# Editing a minibinder against a PadR regulator

The target is a bacterial protein, Transcription regulator PadR N-terminal domain-containing protein.

Target sequence: MSTSRPSPLALAVLATLTETPMHPYGMLQQLKARGYDEVVNVRQRTSLYQTIDRLLRDGMIAVHDTERDGAFPERTLYALTEAGHTAGQAWLHALLAEPAREFPAFGAGLAFLPLLDAEDARHQLELRIARLDAERARLETLRATAQADQVSRLFLLQNEHALVLLNAELEWARSVVEHIKIGALRWVDG

Starting binder: MKEFTEEEKEILEKALDKFERRLERIFIENGNTDPEELEKYLDIYFELLYRAFKNNDPLFEELLKQ

Modelled complex:
Amino acid sequence: MSTSRPSPLALAVLATLTETPMHPYGMLQQLKARGYDEVVNVRQRTSLYQTIDRLLRDGMIAVHDTERDGAFPERTLYALTEAGHTAGQAWLHALLAEPAREFPAFGAGLAFLPLLDAEDARHQLELRIARLDAERARLETLRATAQADQVSRLFLLQNEHALVLLNAELEWARSVVEHIKIGALRWVDG
Amino acid sequence: MKEFTEEEKEILEKALDKFERRLERIFIENGNTDPEELEKYLDIYFELLYRAFKNNDPLFEELLKQ
């Protein structure tokens, strides 16, 4: 078996099934209702169904029952297997303990920043700052709403982490823009 | 196991959006405000659409024609 990194979507499916067997649409709605769509990509429902198929094939989940409710066609109820429970714990350990090497596209942009003249580079960074400020405001609203609903910090660590990183990038980007403006960051002649 | 291309994923995702909007419109037009009933229809038909698409079943196009 591959030593590939566990899929966050696969872990999310296993996590929803830890509490109770569930239909695929119910899994999606629970993830969204609990705000987990901020850190697990569920924008493509196709990926959910493909993930379920993969988990079924690998024995991590199983068909628990089929429901017929009046005139409705059958609905499939999936449940976590013992193997799925064991795998979910191991995947969570790996996601938390093992940093993955990431290659964010912005880093590549920074490496090639000298291809732009200084004014153009400054302008593009200012556009990015405005967009990051808007994202910070959105995340702060999510946190404030959760705090008003008395959601404990434990369930907001992913939001907290995102805000720490976002604030650091904003501080850094503003510094670079300022250094370009005052000439402290020397540009190539061009 | 056959993986969907990015184009195939996008086609299916758009089909799911179209079906959901159509079903929501039907519920509104019939004065049906029961969110549990809507959820049951979406659960059933999203899985049907996925499996029909995966298997090249003409049911996929039939479900979307309305």
């Amino acid at each position: 078996m591959s030593t590939s990194r566990p899929s966050p979507l696969a872990l999310a499916v296993l996590a929803t099934l830890t509490e109770t067997p569930m239909h695929p649409y119910g899994m999606l709605q629970q993830l969204k209702a609990r705000g987990y769509d901020e850190v697990v990509n569920v924008r493509q429902r196709t990926s959910l169904y493909q993930t379920i198929d993969r988990l079924l094939r690998d024995g991590m989940i199983a068909v628990h029952d089929t429901e017929r409710d009046g005139a409705f066609p059958e609905r499939t109820l999936y449940a976590l297997t013992e193997a799925g429970h064991t795998a979910g714990q191991a995947w969570l350990h790996a996601l938390l303990a093992e940093p993955a090497r990431e290659f964010p596209a912005f880093g590549a942009g920074l490496a090639f920043l000298p291809l732009l003249d200084a004014e153009d580079a400054r302008h593009q960074l200012e556009l990015r700052i405005a967009r990051l400020d808007a994202e910070r405001a959105r995340l702060e609203t999510l946190r404030a709403t959760a705090q008003a609903d008395q959601v404990s910090r434990l369930f907001l660590l992913q939001n907290e982490h995102a805000l720490v990183l976002l604030n650091a990038e904003l501080e850094w980007a503003r510094s670079v823009v300022e250094h370009i403006k005052i000439g402290a960051l020397r540009w190539v002649d061009g | 196991m056959k993986e969907f291309t990015e184009e195939e994923k996008e086609i299916l995702e758009k089909a799911l959006d179209k079906f959901e909007r159509r079903l929501e419109r039907i519920f509104i037009e019939n004065g049906n405000t029961d969110p549990e009933e809507l959820e049951k229809y979406l659960d059933i038909y999203f899985e049907l659409l996925y499996r029909a698409f995966k298997n090249n079943d003409p049911l996929f196009e039939e479900l979307l024609k309305q």

Every structure and effect described here comes from a computational model, and none has been verified by measurement.

## The first helix and the target's R45 and T46

The first mutant changes the binder's L to R at position 12 and L to I at position 16. The way I see it, the pair is a large loss for predicted binding. These leucines rest against the target's T46 and R45, respectively, and the mutant finds no reliable placement. An arginine so near the target's R45 may be unwelcome, but either edit could be responsible.

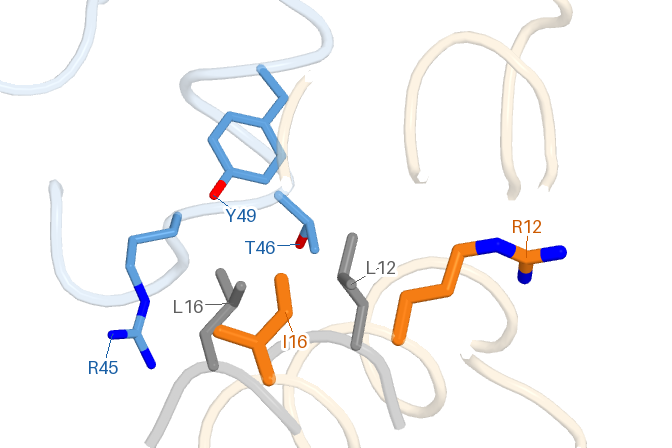
L to R at 12 and L to I at 16 near the target's R45, T46 and Y49, with old side chains gray, new ones orange and target residues blue. Dashes in these pictures mark polar contacts in a single prediction; the discussion ignores those that don't recur across predictions.

With only L to F at position 16, affinity is estimated to be higher than that of the parent sequence. The ring keeps leucine's contact with the target's R45 and also reaches its Y49, probably by offering a broader, flatter surface. This edit is carried forward.

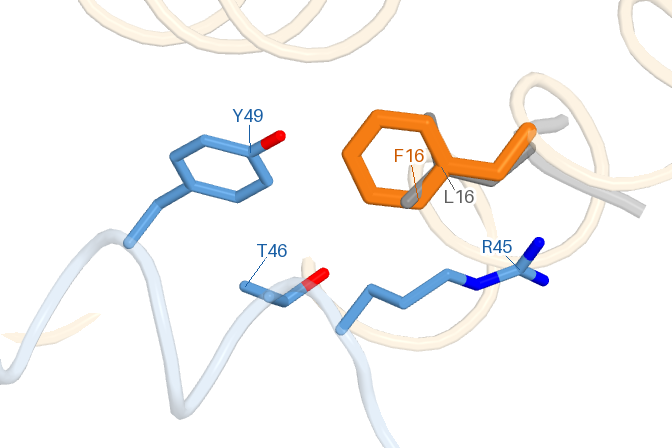
L to F at 16, beside the target's R45, T46 and Y49.

Scoring L to V at position 12 with R to L at position 51 suggests much poorer binding. Valine still touches the target's T46, but leucine cannot replace arginine's salt bridge to its D53. The binder's E13 and D17 also lose their bridges to the target's R45, so the damage appears to spread.

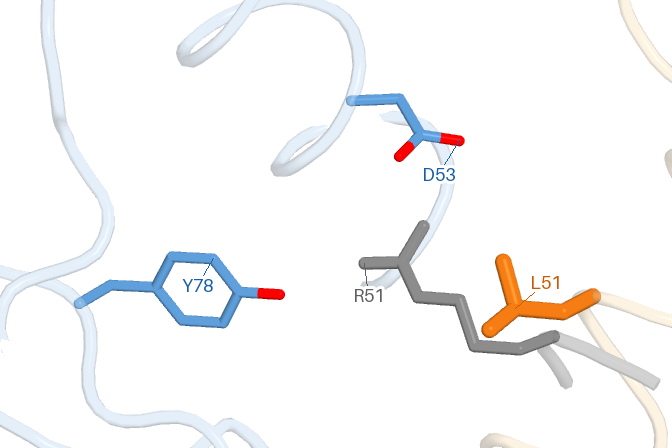
R to L at 51, with the target's D53 and Y78.

## The second helix and the target's F72 loop

I read L to F at position 42 with I to M at position 44 as a predicted gain for binding. The binder's F42 lies against the target's Y25, as leucine did. Flexible methionine touches the target's F72 as well as P73 and R75, and the binder's E47 picks up hydrogen bonds to the target's T76. Snugger packing may explain the gain, and both edits stay.

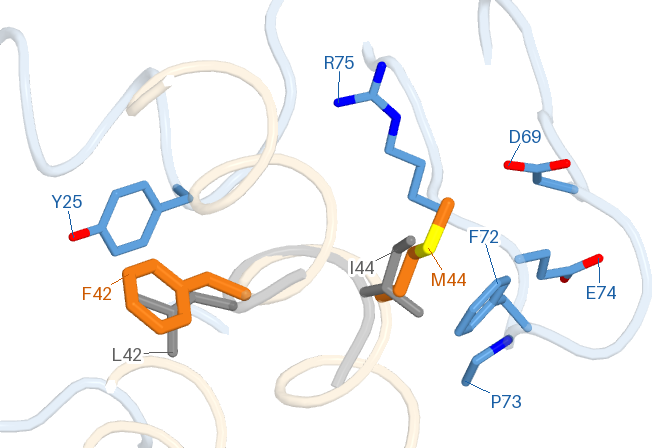
L to F at 42 and I to M at 44, near the target's Y25, F72, P73 and R75.

## Contacts along both helices

The next mutant combines M to Q at position 1, K to H at position 9 and F to Y at position 16. Its estimated affinity is lower than the parent sequence's. Histidine forms hydrogen bonds to the target's Q44 and Q50, and tyrosine adds one to its T46. However, position 1 leaves the target's D53, and the binder's E47 lets go of the target's T76. New hydrogen bonds do not guarantee a better interface.

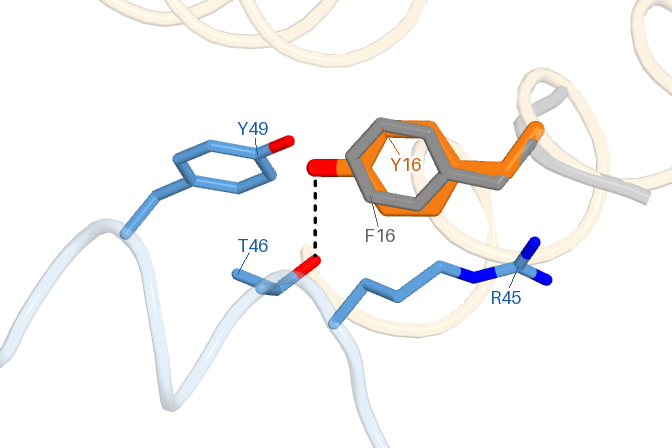
F to Y at 16, with the target's R45, T46 and Y49.

Modelling E to Q at position 13, F to M at position 46 and E to D at position 47 suggests far weaker binding. No dependable pose emerges. In the parent sequence, E13 pairs with the target's R45 and hydrogen-bonds to the backbone there, F46 contacts the target's Y25, R45 and Y49, and E47 reaches its T76. The mutant removes a charge, removes a ring and shortens a side chain, so the blame cannot be divided.

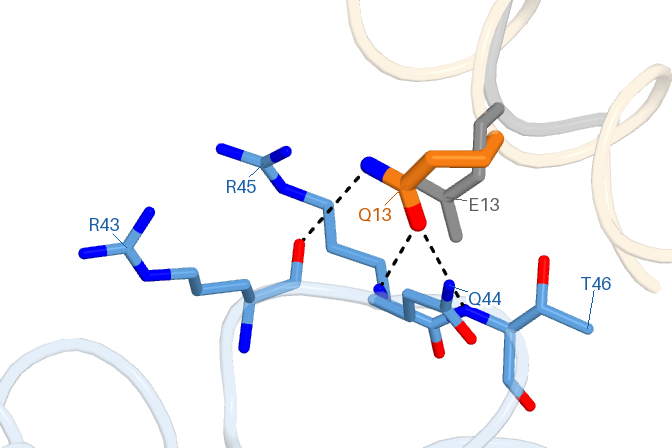
E to Q at 13, facing the target's R43, Q44, R45 and T46.

As I see it, E to L at position 13, K to R at position 40 and M back to I at position 44 add up to a heavy predicted loss. Again the binder has no convincing placement. Arginine could in principle keep lysine's salt bridge to the target's D69, and isoleucine was workable earlier. That points suspicion at position 13, where leucine can make none of glutamate's side-chain hydrogen bonds.

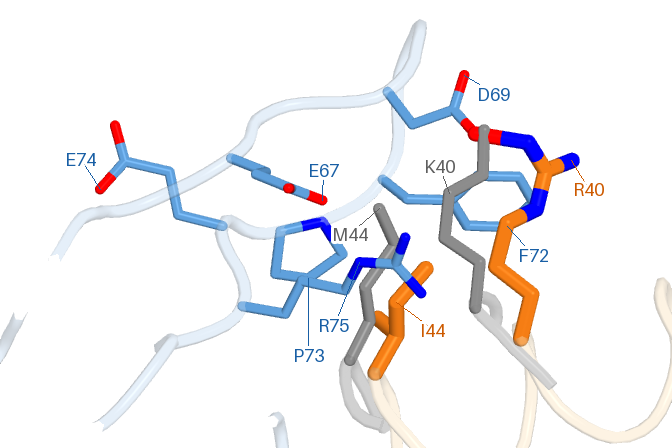
K to R at 40 and M to I at 44, near the target's D69, F72, P73 and R75.

## The N-terminal loop and the target's strands

With F to L at position 4 and I to E at position 11, estimated affinity falls below that of the parent sequence. Phenylalanine spans the target's T46 and Q50, while the smaller leucine reaches only Q50. Position 11 has no lasting contact with the target in either form.

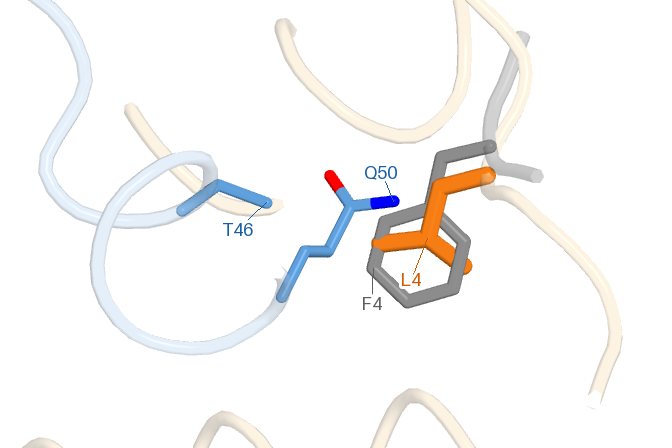
F to L at 4, beside the target's T46 and Q50.

Scoring M to S at position 1, E to Q at position 47 and R to K at position 51 suggests better binding. Serine gives up methionine's packing on the target's D53 and R54, and glutamine keeps a hydrogen bond to its T76. Arginine was by now only grazing the target's Y78, whereas lysine forms a salt bridge with its E74. Removing the acid at 47 may also help near that negative charge. All three edits join the parent sequence.

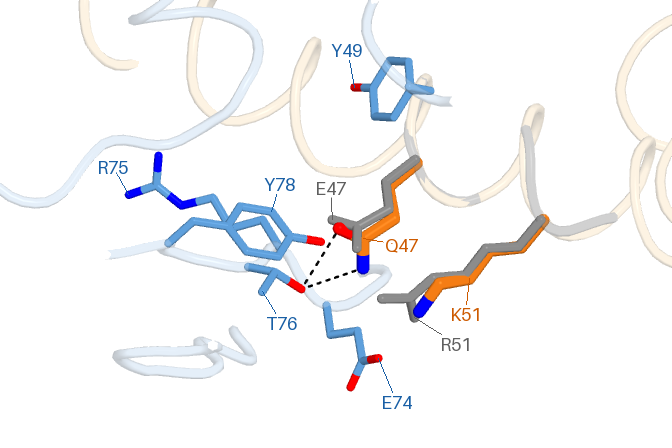
E to Q at 47 and R to K at 51, near the target's E74, T76 and Y78.

On this updated parent sequence, F to L at position 4 by itself looks to me like a large loss for predicted binding. The ring's packing on the target's T46 and Q50 gives way to a backbone hydrogen bond with Q50. Other binder residues pick up contacts there, but apparently cannot substitute for the aromatic surface.

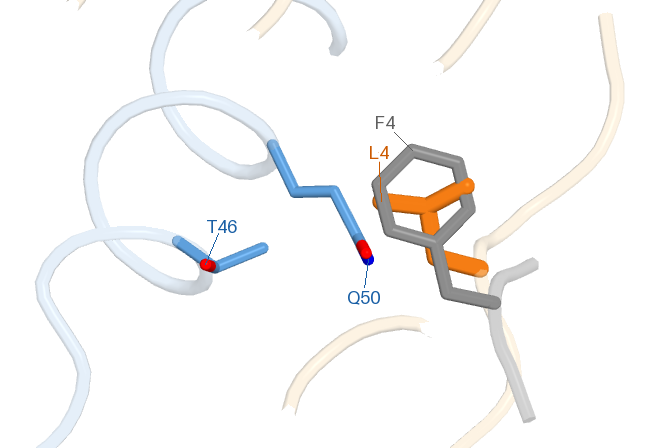
The lone F to L edit at 4, with the target's T46 and Q50.

A mutant with I to A at position 28, N to A at position 30 and Q back to E at position 47 has an estimated affinity close to the parent sequence's. Positions 28 and 30 make no steady contact with the target. Glutamate regains a hydrogen bond to the backbone of the target's T76 with no evident benefit, so the parent sequence stands.

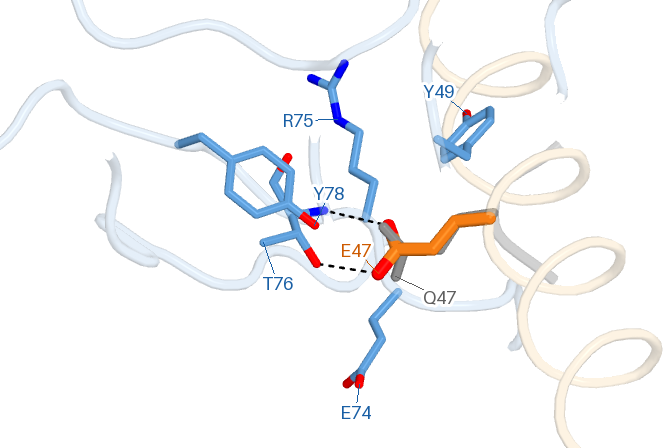
Q to E at 47, near the target's E74, T76 and Y78.

## Behind and beside the interface

Calculations for F to M at position 53 with F to Y at position 60 suggest much poorer binding. Neither phenylalanine steadily touches the target, yet the mutant has no trustworthy pose. Interface contacts do not explain this, though the rings may support the binder's own fold.

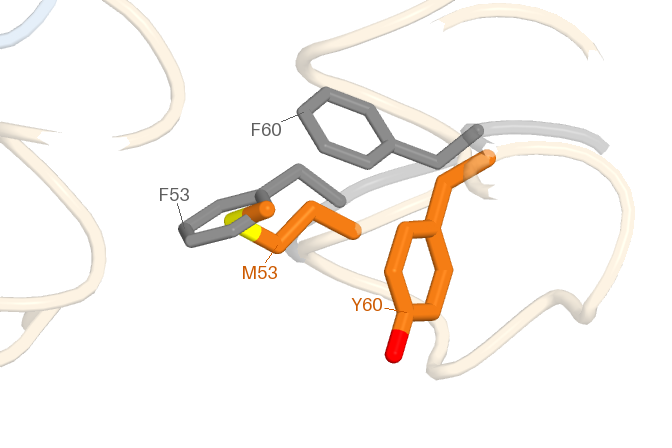
F to M at 53 and F to Y at 60, with no target residue close enough to draw.

To my eye, K to Q at position 14 with E to Q at position 20 is a non-event for predicted binding. Position 14 stays clear of the target, and position 20 trades a salt bridge with the target's R45 for a hydrogen bond. The binder's E13 and D17 may supply enough negative charge already. Neither edit is kept.

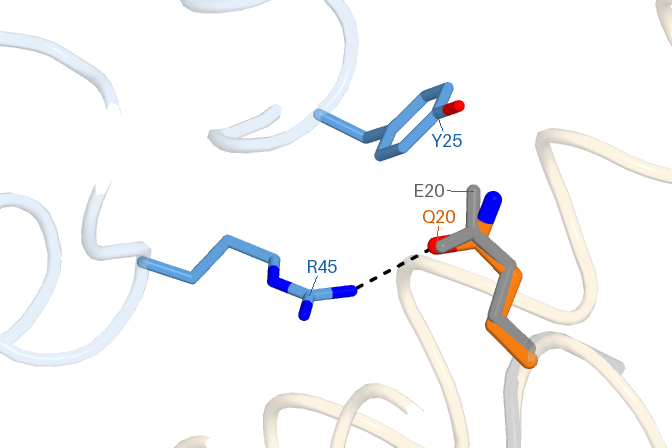
E to Q at 20, with the target's Y25 and R45.

## Around the target's Y49 and Y25

With Q to G at position 47 and L to F at position 48, affinity is estimated to be lower than the parent sequence's. Glycine makes a backbone hydrogen bond to the target's Y49 but loses the link to its T76, and may loosen the helix. Phenylalanine merely keeps leucine's contact with the target's P73.

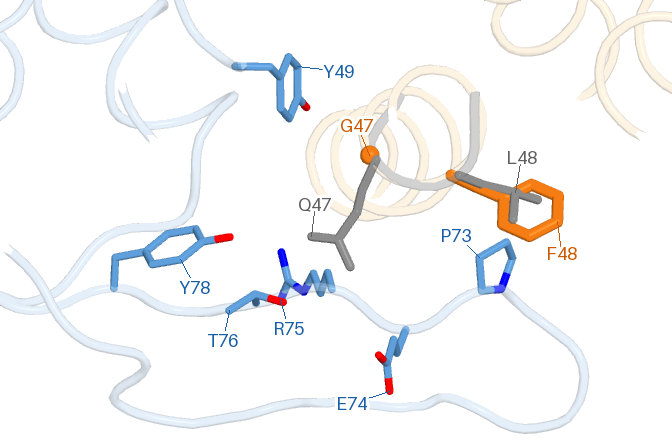
Q to G at 47 and L to F at 48, near the target's Y49, P73 and T76.

Scoring F to D at position 16 suggests far poorer binding. The ring's packing on the target's R45 and Y49 disappears, and the binder shifts. Aspartate now hydrogen-bonds to the target's backbone at R45 and T46, while the binder's E13 loses its hold on R45. An acid looks natural beside an arginine, but here it seems to usurp E13's role.

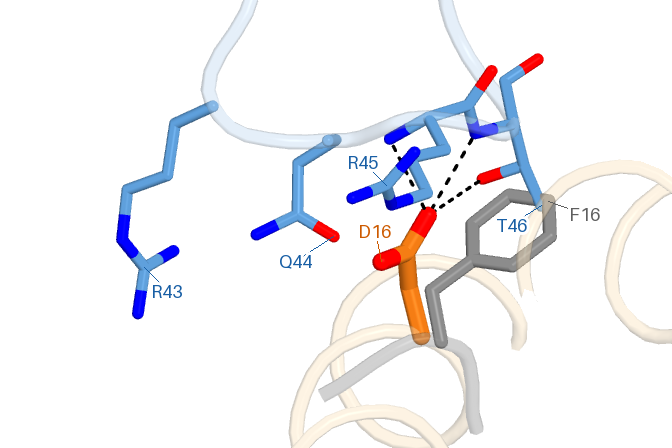
F to D at 16 near the target's Q44, R45 and T46, with the old binder laid onto the new pose.

I would call K to Q at position 14, E to H at position 39 and Q to E at position 47 a wash for predicted binding. Position 14 remains out of contact, histidine touches the target's Q29 in addition to Y25, and glutamate again reaches the backbone of its T76. These extra contacts bring no clear gain, and the parent sequence is retained.

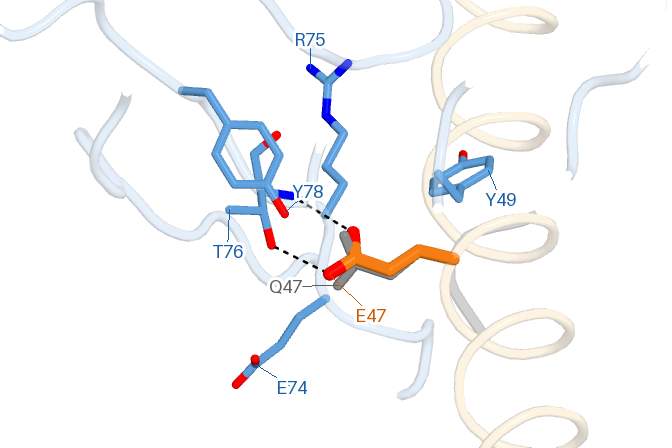
Q to E at 47, beside the target's Y49, E74, T76 and Y78.

## The whole interface

The best design carries S1, F16, F42, M44, Q47 and K51. It is predicted to bind far better than the starting binder, with a confidently modelled interface.

Its sequence: SKEFTEEEKEILEKAFDKFERRLERIFIENGNTDPEELEKYFDMYFQLLYKAFKNNDPLFEELLKQ

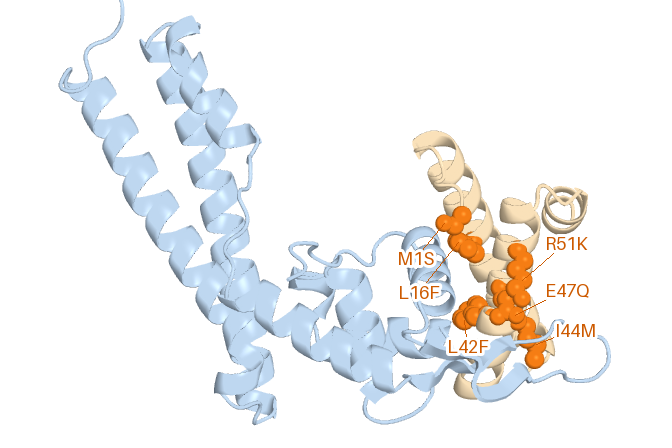
The final complex, with the target pale blue, the binder pale orange and side chains that differ from the start as orange spheres.

The predictions most clearly favor phenylalanine at binder position 4, against the target's T46 and Q50, and at 16, against its R45 and Y49. They also support keeping L12, F46 and especially E13 around the target's R45 and T46, although these changed only alongside other edits.

On the second helix, the favored combination places F42 on the target's Y25, M44 on its F72 loop, glutamine or glutamate at 47 near its T76, and a positive charge at 51 near its E74. The binder's K40 and K54 pair with the target's D69 and D53, while positions 14, 20, 28, 30 and 39 appear forgiving.

The predictions argue against leucine at 4 and aspartate at 16. More tentatively, they discourage removing the charge at 13, putting glycine at 47, or altering the binder's F53 and F60, even though those two rings sit away from the interface.